# Nanobody substitutions against a thiamine-binding protein domain

The target is a thiamine-binding protein domain-containing protein from Bacillota.

Target sequence: MAVLQINVTPLGTEESSISSFVSEACKIARDKGLKFEVNPMSTVIEGHQSELFDVAQKMHEMPFQMGANRVITSITIDERTDKQTDMENMVEAVTQKLD

Starting nanobody, numbered sequentially along the chain: QVQLVESGGGLVQPGGSLRLSCAASGSSFFYLARGWYRQAPGKQRELVAHIFFDGSTDYADSVKGRFTISRDNAKNTVYLQMNSLKPEDTAVYYCNEEHLERRGLSLRYDGDYDSWGQGTQVTVSS

A model of the two together, with the target as the first chain:
């Protein structure tokens, strides 16, 4: 599982289209069945790496369809391969100690 | 946590009108979308209409021009005005809410926590 943070800045559109873009980006993530979180500065999406990049590409492309002439996108991806950490075992150990 | 209660269903003749109401109660007014699905006997549940948090709306092609979704935030209620009803509109209509959880300054969506009402019957027959 990975987490992707994205900020998409469309240029050459009407000012009010920014909130409409955030709404459309949420719909893109929702349509993929992904969990997401809208922050004041960005949108964070949880999923498998390939799904996250697919969604990020669609989010980048959408403002062009809405009339933008230039789009600047910042992406940060954080991926964990916690097979050695085994988060399920850590949760089970903590739960047993809470009894 | 959020409870949805539908009302306004009933029996109506073709060409008639009904107004469905969905009142939400519980801990949150934050939602991604609210709306209506319907399920006819032997069919799968299908989207009828959504209203999103930004106020935009989406309709199934089969109801465009006949149905109108609206909301009253003061009453935490969503309405479906159904005009020019046809026998094929006969179904159980379910209210649905896609929750947004407030987490400090952010809003989180997790589809596993969507809420559904118990349904209201709409019957259109001659």
């Amino acid at each position: 599982m990975a987490v992707l943070q994205i900020n998409v800045t469309p240029l050459g559109t009407e000012e009010s289209s920014i909130s409409s873009f955030v709404s459309e980006a949420c719909k893109i993530a929702r349509d993929k069945g992904l969990k997401f979180e809208v922050n004041p500065m960005s949108t964070v999406i949880e999923g498998h790496q390939s799904e996250l990049f697919d969604v990020a590409q669609k989010m980048h492309e959408m403002p062009f369809q809405m009339g933008a002439n230039r789009v600047i996108t910042s992406i940060t991806i954080d991926e964990r391969t916690d097979k050695q950490t085994d988060m399920e075992n850590m949760v089970e150990a903590v739960t047993q100690k809470l009894d | 946590q959020v409870q949805l209660v539908e009302s306004g269903g009933g029996l109506v003749q073709p060409g008639g009108s009904l107004r469905l109401s969905c009142a939400a109660s519980g801990s949150s007014f934050f939602y991604l979308a609210r709306g209506w699905y319907r399920q006819a006997p032997g069919k799968q549940r299908e989207l009828v209409a959504h209203i999103f948090f930004d106020g935009s709306t989406d309709y199934a092609d089969s109801v465009k021009g006949r149905f109108t979704i609206s909301r009253d935030n003061a009453k935490n209620t969503v309405y479906l005005q159904m005009n020019s009803l046809k026998p094929e509109d006969t179904a159980v209509y379910y209210c649905n809410e896609e929750h947004l959880e407030r987490r400090g300054l952010s809003l989180r969506y997790d589809g596993d926590y969507d809420s559904w009402g118990q349904g209201t019957q709409v019957t259109v027959s001659s």

All structures and binding outcomes here are computed predictions, not assay measurements.

## Leu107Phe + Gly111Pro

Q: How does Leu107Phe + Gly111Pro, in CDR3, compare with the starting nanobody?

A: It is predicted to improve binding and becomes the running best. Phe107 keeps leucine's backbone hydrogen bond to target Val38, on a strand, and adds packing against Val38 and the helix residue Cys26. Pro111 meets target Lys35, where glycine made no steady contact. Binder Arg103 and Arg108 gain salt bridges to target Glu37, while binder Ser106 shifts its hydrogen bond from Glu37 to Asn39. Fuller packing and a stiffer loop may both help.

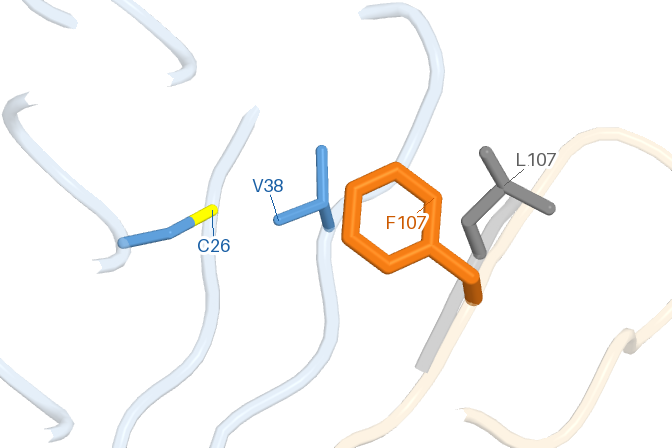
Leu107Phe near target Cys26 and Val38, with the old side chain gray, the new one orange and target residues blue. In every panel, a dashed line is a polar contact in that particular model; the discussion ignores those that don't recur across predictions.

## Leu32Ser + Phe52Trp

Q: What follows from Leu32Ser in CDR1 plus Phe52Trp in CDR2?

A: A large predicted loss, with no reliable binding pose. In the running best, Leu32 rests against target Arg30 and Phe36, and Phe52 against target Lys27 and Arg30. Serine may offer too little nonpolar surface, or tryptophan too much bulk.

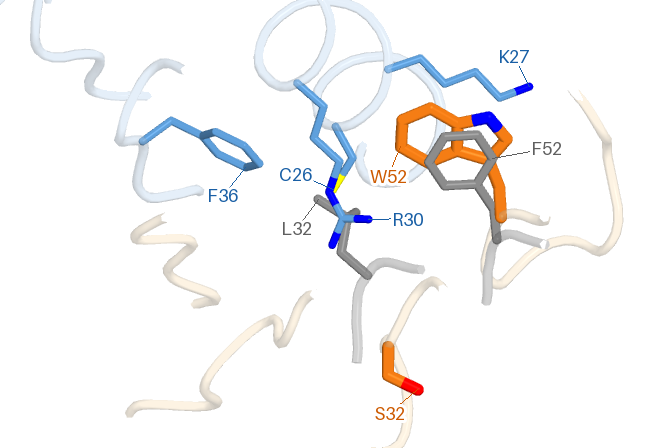
Leu32Ser + Phe52Trp beside target Cys26, Lys27, Arg30 and Phe36.

## Leu105Ser + Asp110Tyr

Q: How does the CDR3 mutant Leu105Ser + Asp110Tyr fare?

A: It is predicted to bind more tightly and becomes the running best. Ser105 only grazes target Pro40, which leucine packed against. Tyr110 gives up aspartate's salt bridge to target Lys35 but still lies against that residue, and hydrogen-bonds to target Glu88 on a helix. Binder Arg108 and Pro111 gain packing on target Met87 and Gly33, respectively, while binder Leu32 loses packing on target Phe36, and Glu98 on target Arg30. Tyrosine's longer reach may contribute.

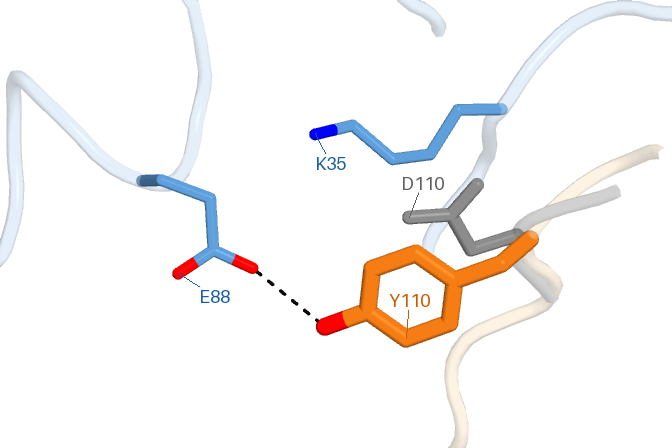
Asp110Tyr with target Lys35 and Glu88.

## Asp54Asn + Phe107Lys

Q: What does Asp54Asn in CDR2 plus Phe107Lys in CDR3 do?

A: It is predicted to impair binding severely, and the complex cannot be modelled with confidence. Asp54 touches target Ser23 and forms a salt bridge with Lys27, though it also sits near the like-charged Glu24. Asparagine cannot keep that bridge, and Lys107 would bring charge to the nonpolar target residues Cys26 and Val38. Either could be costly.

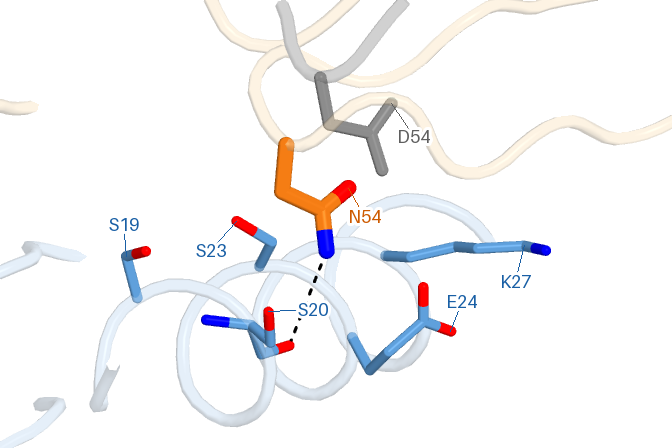
Asp54Asn near target Ser19, Ser20, Ser23, Glu24 and Lys27.

## Phe53Val + Tyr110Phe

Q: Where does Phe53Val + Tyr110Phe, in CDR2 and CDR3, stand?

A: Its prediction scores far below the running best, and its placement is uncertain. Valine may be too short to replace Phe53 against target Ser23 and Cys26. Phe110 lacks the hydroxyl that bonds to target Glu88. The separate costs are unknown.

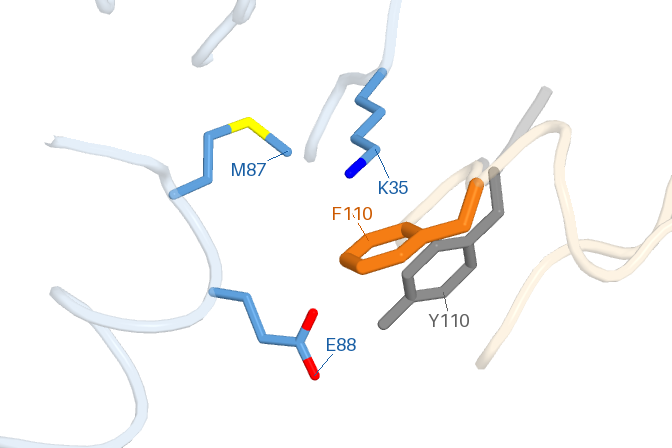
Tyr110Phe with target Lys35, Met87 and Glu88.

## His50Gln + Phe107Ser

Q: What is the effect of His50Gln in CDR2 plus Phe107Ser?

A: It is predicted to be strongly deleterious. Gln50 hydrogen-bonds to target Arg30, which histidine only brushed. Ser107 keeps the backbone bond to target Val38 but loses the packing on Cys26 and Val38, plausibly leaving a gap. Binder Asp54, Ser56 and Arg103 also lose interactions with target Ser23, Lys27 and Glu37, respectively.

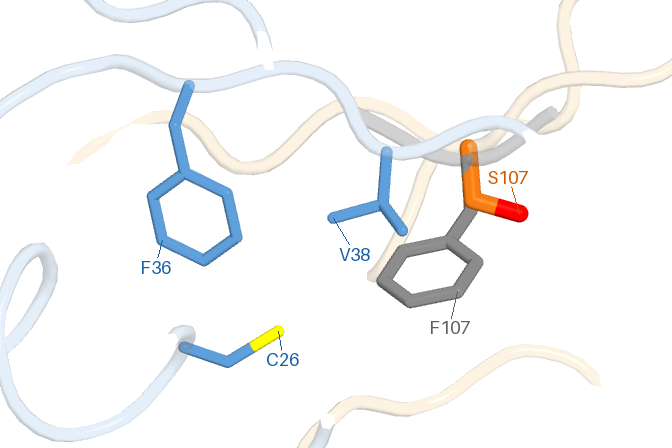
Phe107Ser beside target Cys26, Phe36 and Val38.

## Glu98Trp + Arg108Lys

Q: How does Glu98Trp + Arg108Lys, in CDR3, compare?

A: It is predicted to bind far more weakly, and no dependable pose emerges. Tryptophan cannot reproduce Glu98's salt bridge to target Arg30. Arg108, though near the positive target Lys35, packs against target Glu37 and Met87 and forms salt bridges with Glu37 and Glu88. Lysine keeps the charge but may not span those partners.

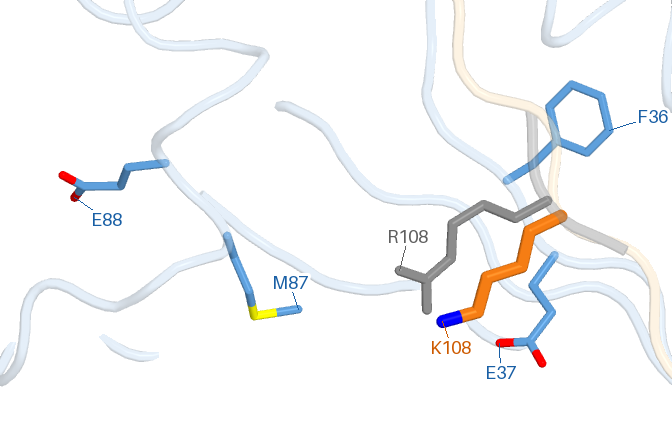
Arg108Lys near target Phe36, Glu37, Met87 and Glu88.

## Glu98Ala + Ser106Leu

Q: What comes of Glu98Ala + Ser106Leu in CDR3?

A: The predicted loss is large, with no trustworthy model of the complex. Alanine removes the charge that pairs with target Arg30. Ser106 sits against target Glu37 and Asn39, hydrogen-bonding to the latter, and leucine may fit that polar spot poorly.

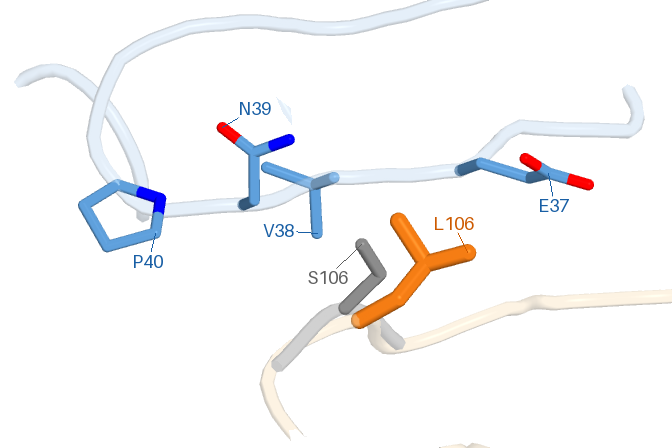
Ser106Leu with target Glu37, Val38, Asn39 and Pro40.

## Ser105Leu

Q: What happens when Ser105Leu restores the original CDR3 residue?

A: It is predicted to be roughly neutral, so the running best keeps serine. Leucine regains its packing on target Pro40, a loop contact that apparently matters little. This points to Asp110Tyr as the source of the earlier paired gain.

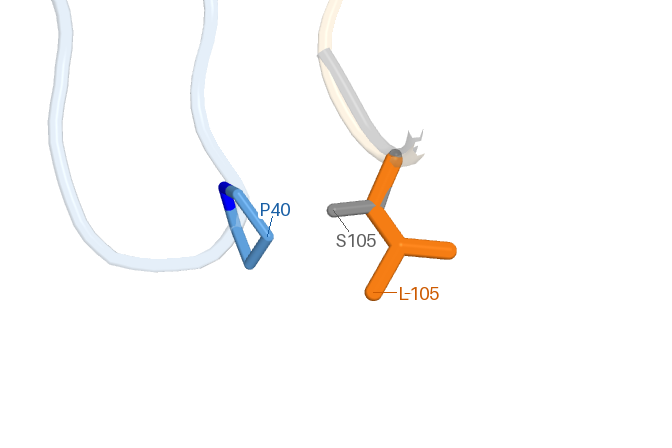
Ser105Leu next to target Pro40.

## Phe52Gln + Phe107Leu

Q: How does Phe52Gln + Phe107Leu fare?

A: It is predicted to impair binding greatly, leaving the pose unresolved. Gln52 removes the ring lying against target Lys27 and Arg30. Leu107 restores a residue that, in the starting design, lacks phenylalanine's packing on target Cys26 and Val38. Either lost ring could matter.

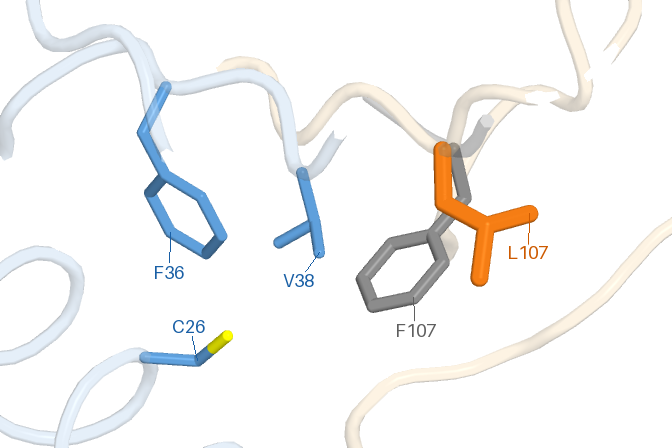
Phe107Leu near target Cys26, Phe36 and Val38.

## Leu32Tyr + Phe52Trp

Q: What results from Leu32Tyr + Phe52Trp?

A: The mutant is predicted to bind more weakly. Tyr32 keeps leucine's contact with target Arg30 and adds Phe36, while Trp52 still covers target Lys27 and Arg30. However, binder Asp54 pulls away from target Ser23 and Glu24 and loses its salt bridge to Lys27. The larger rings may displace CDR2 from the helix.

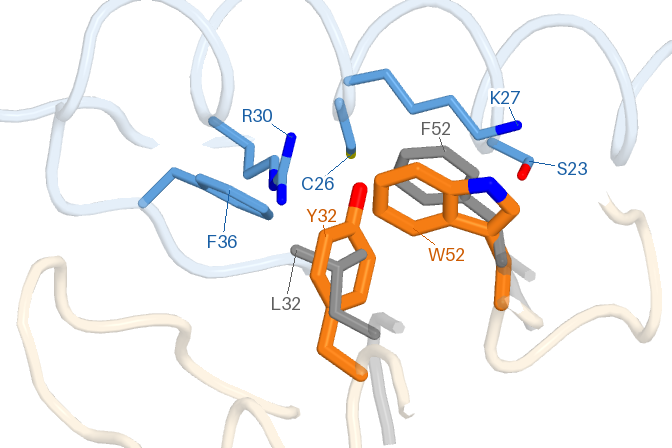
Leu32Tyr + Phe52Trp with target Ser23, Cys26, Lys27, Arg30 and Phe36.

## Ser106Thr + Tyr109Trp

Q: Where does the CDR3 mutant Ser106Thr + Tyr109Trp stand?

A: In the prediction it scores far below the running best. Thr106 retains serine's packing but not its hydrogen bond to target Asn39. Trp109 keeps tyrosine's contacts with target Arg30 and Phe36 and also reaches Gly33 and Leu34. Yet binder Phe107 loses its packing on target Cys26 and Val38, and binder Arg103 its bridge to target Glu37. Added bulk may unseat the neighboring residues.

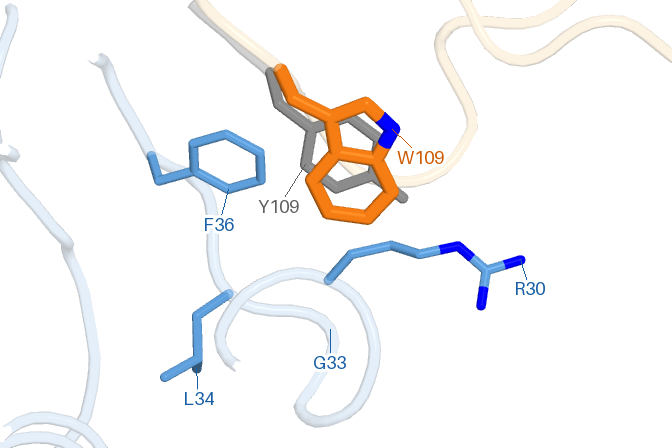
Tyr109Trp beside target Arg30, Gly33, Leu34 and Phe36.

## Phe52Tyr + Pro111Asp

Q: What does Phe52Tyr + Pro111Asp do?

A: It is predicted to be highly deleterious, with no convincing pose. Tyr52 adds a hydroxyl to the ring that meets target Lys27 and Arg30. Asp111 replaces a rigid proline nestled against the target's Gly33, Leu34 and Lys35 loop. Losing that fit could be costly, but neither substitution is isolated.

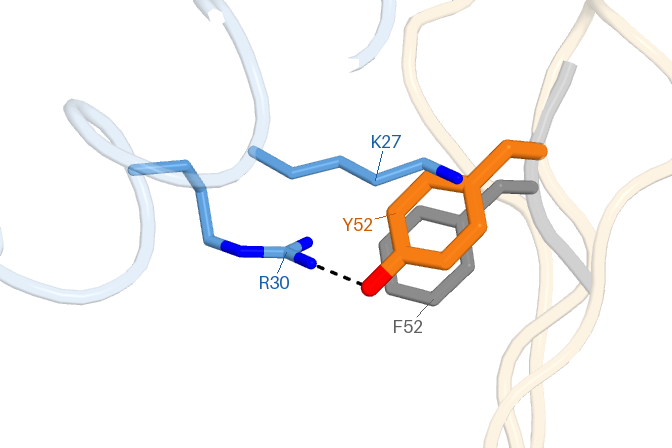
Phe52Tyr with target Lys27 and Arg30.

## Asp54Ala + Arg108Lys

Q: What is the outcome of Asp54Ala + Arg108Lys?

A: A large predicted loss. Ala54 only skims target Ser19, Ser20 and Ser23, and the bridge to Lys27 is gone. Lys108 packs on target Lys35 and Glu37, without arginine's salt bridges or Met87 contact. Binder Arg103 loses its bridge too. Binder Ser56 moves its hydrogen bond from target Lys27 to Glu24, and Ser106 from target Asn39 to Glu37. The missing charge pairs are a plausible cause.

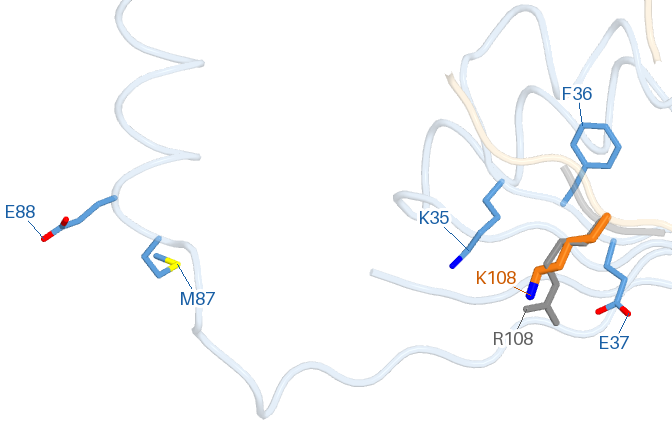
Arg108Lys near target Lys35, Phe36, Glu37, Met87 and Glu88.

## Leu32Met

Q: How does Leu32Met, in CDR1, compare?

A: It is predicted to be beneficial and becomes the running best. Leucine packs only on target Arg30, whereas methionine also reaches Cys26 and Lys27. Its flexible, unbranched chain probably follows the helix surface more closely.

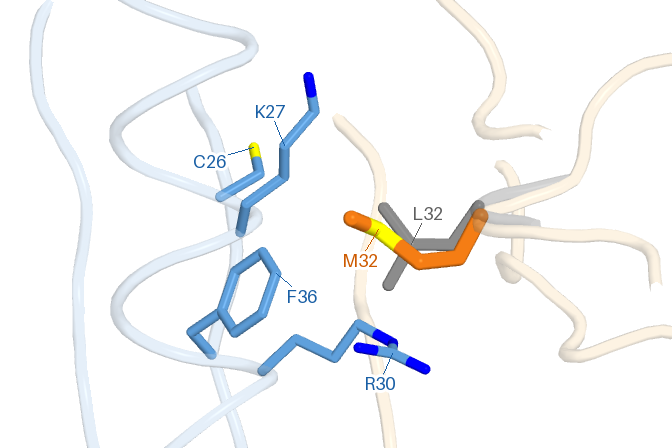
Leu32Met with target Cys26, Lys27, Arg30 and Phe36.

## Tyr109His

Q: What follows from Tyr109His in CDR3?

A: It is predicted to bind much more weakly. Histidine keeps the packing on target Arg30 and Phe36 and the backbone bond to Phe36, and adds a hydrogen bond to the backbone of target Leu34. These contacts do not explain the loss, though a smaller, more polar ring may fill the site less well.

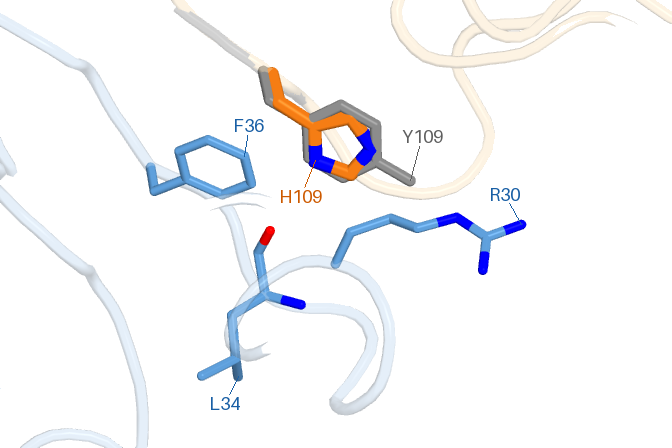
Tyr109His beside target Arg30, Leu34 and Phe36.

## Arg108Asn

Q: How does Arg108Asn fare?

A: It is predicted to impair binding. Asparagine still touches target Glu37 but loses the Met87 packing and the salt bridges to Glu37 and Glu88. Binder Ser106 also stops packing on target Glu37. Relief from the like charge of target Lys35 apparently cannot compensate.

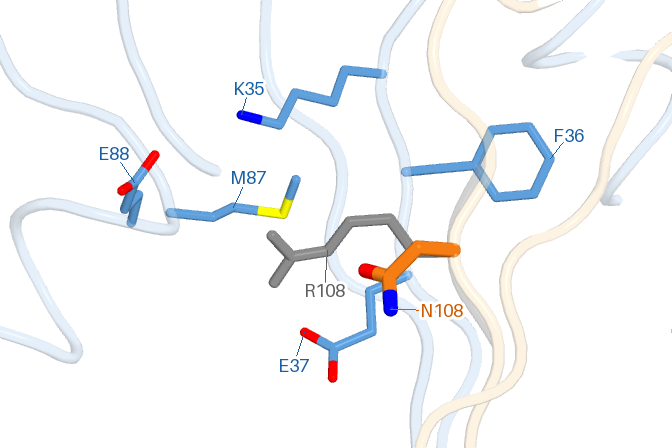
Arg108Asn with target Lys35, Phe36, Glu37, Met87 and Glu88.

## Arg103Lys + Tyr110Leu

Q: What is the effect of Arg103Lys + Tyr110Leu in CDR3?

A: A predicted loss. Either residue at 103 only grazes target Glu37. Leu110 packs on target Lys35 as Tyr110 does, and the running best already lacks tyrosine's bond to target Glu88. Binder Ser106 loses packing on target Glu37, and binder Arg108 moves away from target Lys35. These small shifts offer no clear explanation.

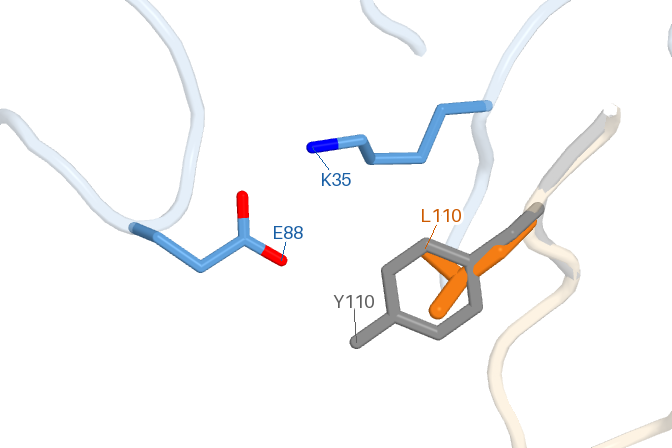
Tyr110Leu near target Lys35 and Glu88.

## What this target wants from a binder

The overall best carries Leu32Met + Leu105Ser + Leu107Phe + Asp110Tyr + Gly111Pro. It is predicted to bind far more tightly than the starting nanobody, with a confidently modelled interface.

Final sequence: QVQLVESGGGLVQPGGSLRLSCAASGSSFFYMARGWYRQAPGKQRELVAHIFFDGSTDYADSVKGRFTISRDNAKNTVYLQMNSLKPEDTAVYYCNEEHLERRGSSFRYYPDYDSWGQGTQVTVSS

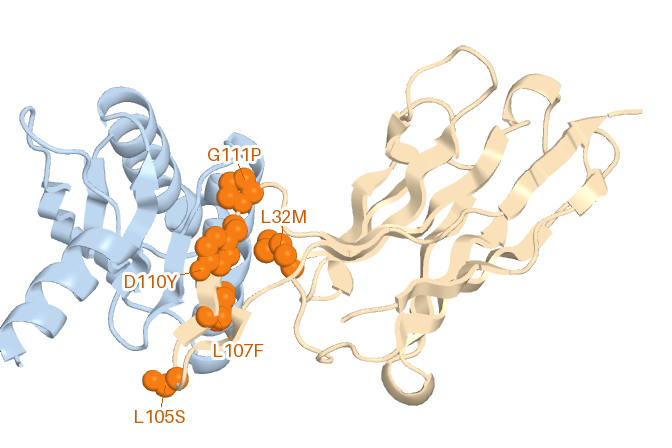
The final complex, with the target pale blue, the binder pale orange and side chains that differ from the start as orange spheres.

Along the target's Ser23 to Arg30 helix, the predictions favor flexible, nonpolar packing from binder Met32. The best design also keeps rings at 52 and 53, with Asp54 and Glu98 pairing with target Lys27 and Arg30, although those binder positions change only in paired mutants.

Along the target's strand, they favor CDR3 backbone bonds to Val38 and Phe36, supported by binder Phe107 and Tyr109, with a small, polar Ser106 beside target Asn39. Binder Arg108 supplies a long, positive side chain for target Glu37 and Glu88, while binder Tyr110 and Pro111 cover the loop around target Lys35. Position 105 accepts serine or leucine.

The predictions argue against histidine at 109 and asparagine at 108. With less certainty, they disfavor small or charged residues at 107, lysine at 108, removing the acids at 54 and 98, and tryptophan at 52 or 109. Added contacts alone do not ensure a predicted gain, particularly when existing packing or salt bridges are lost.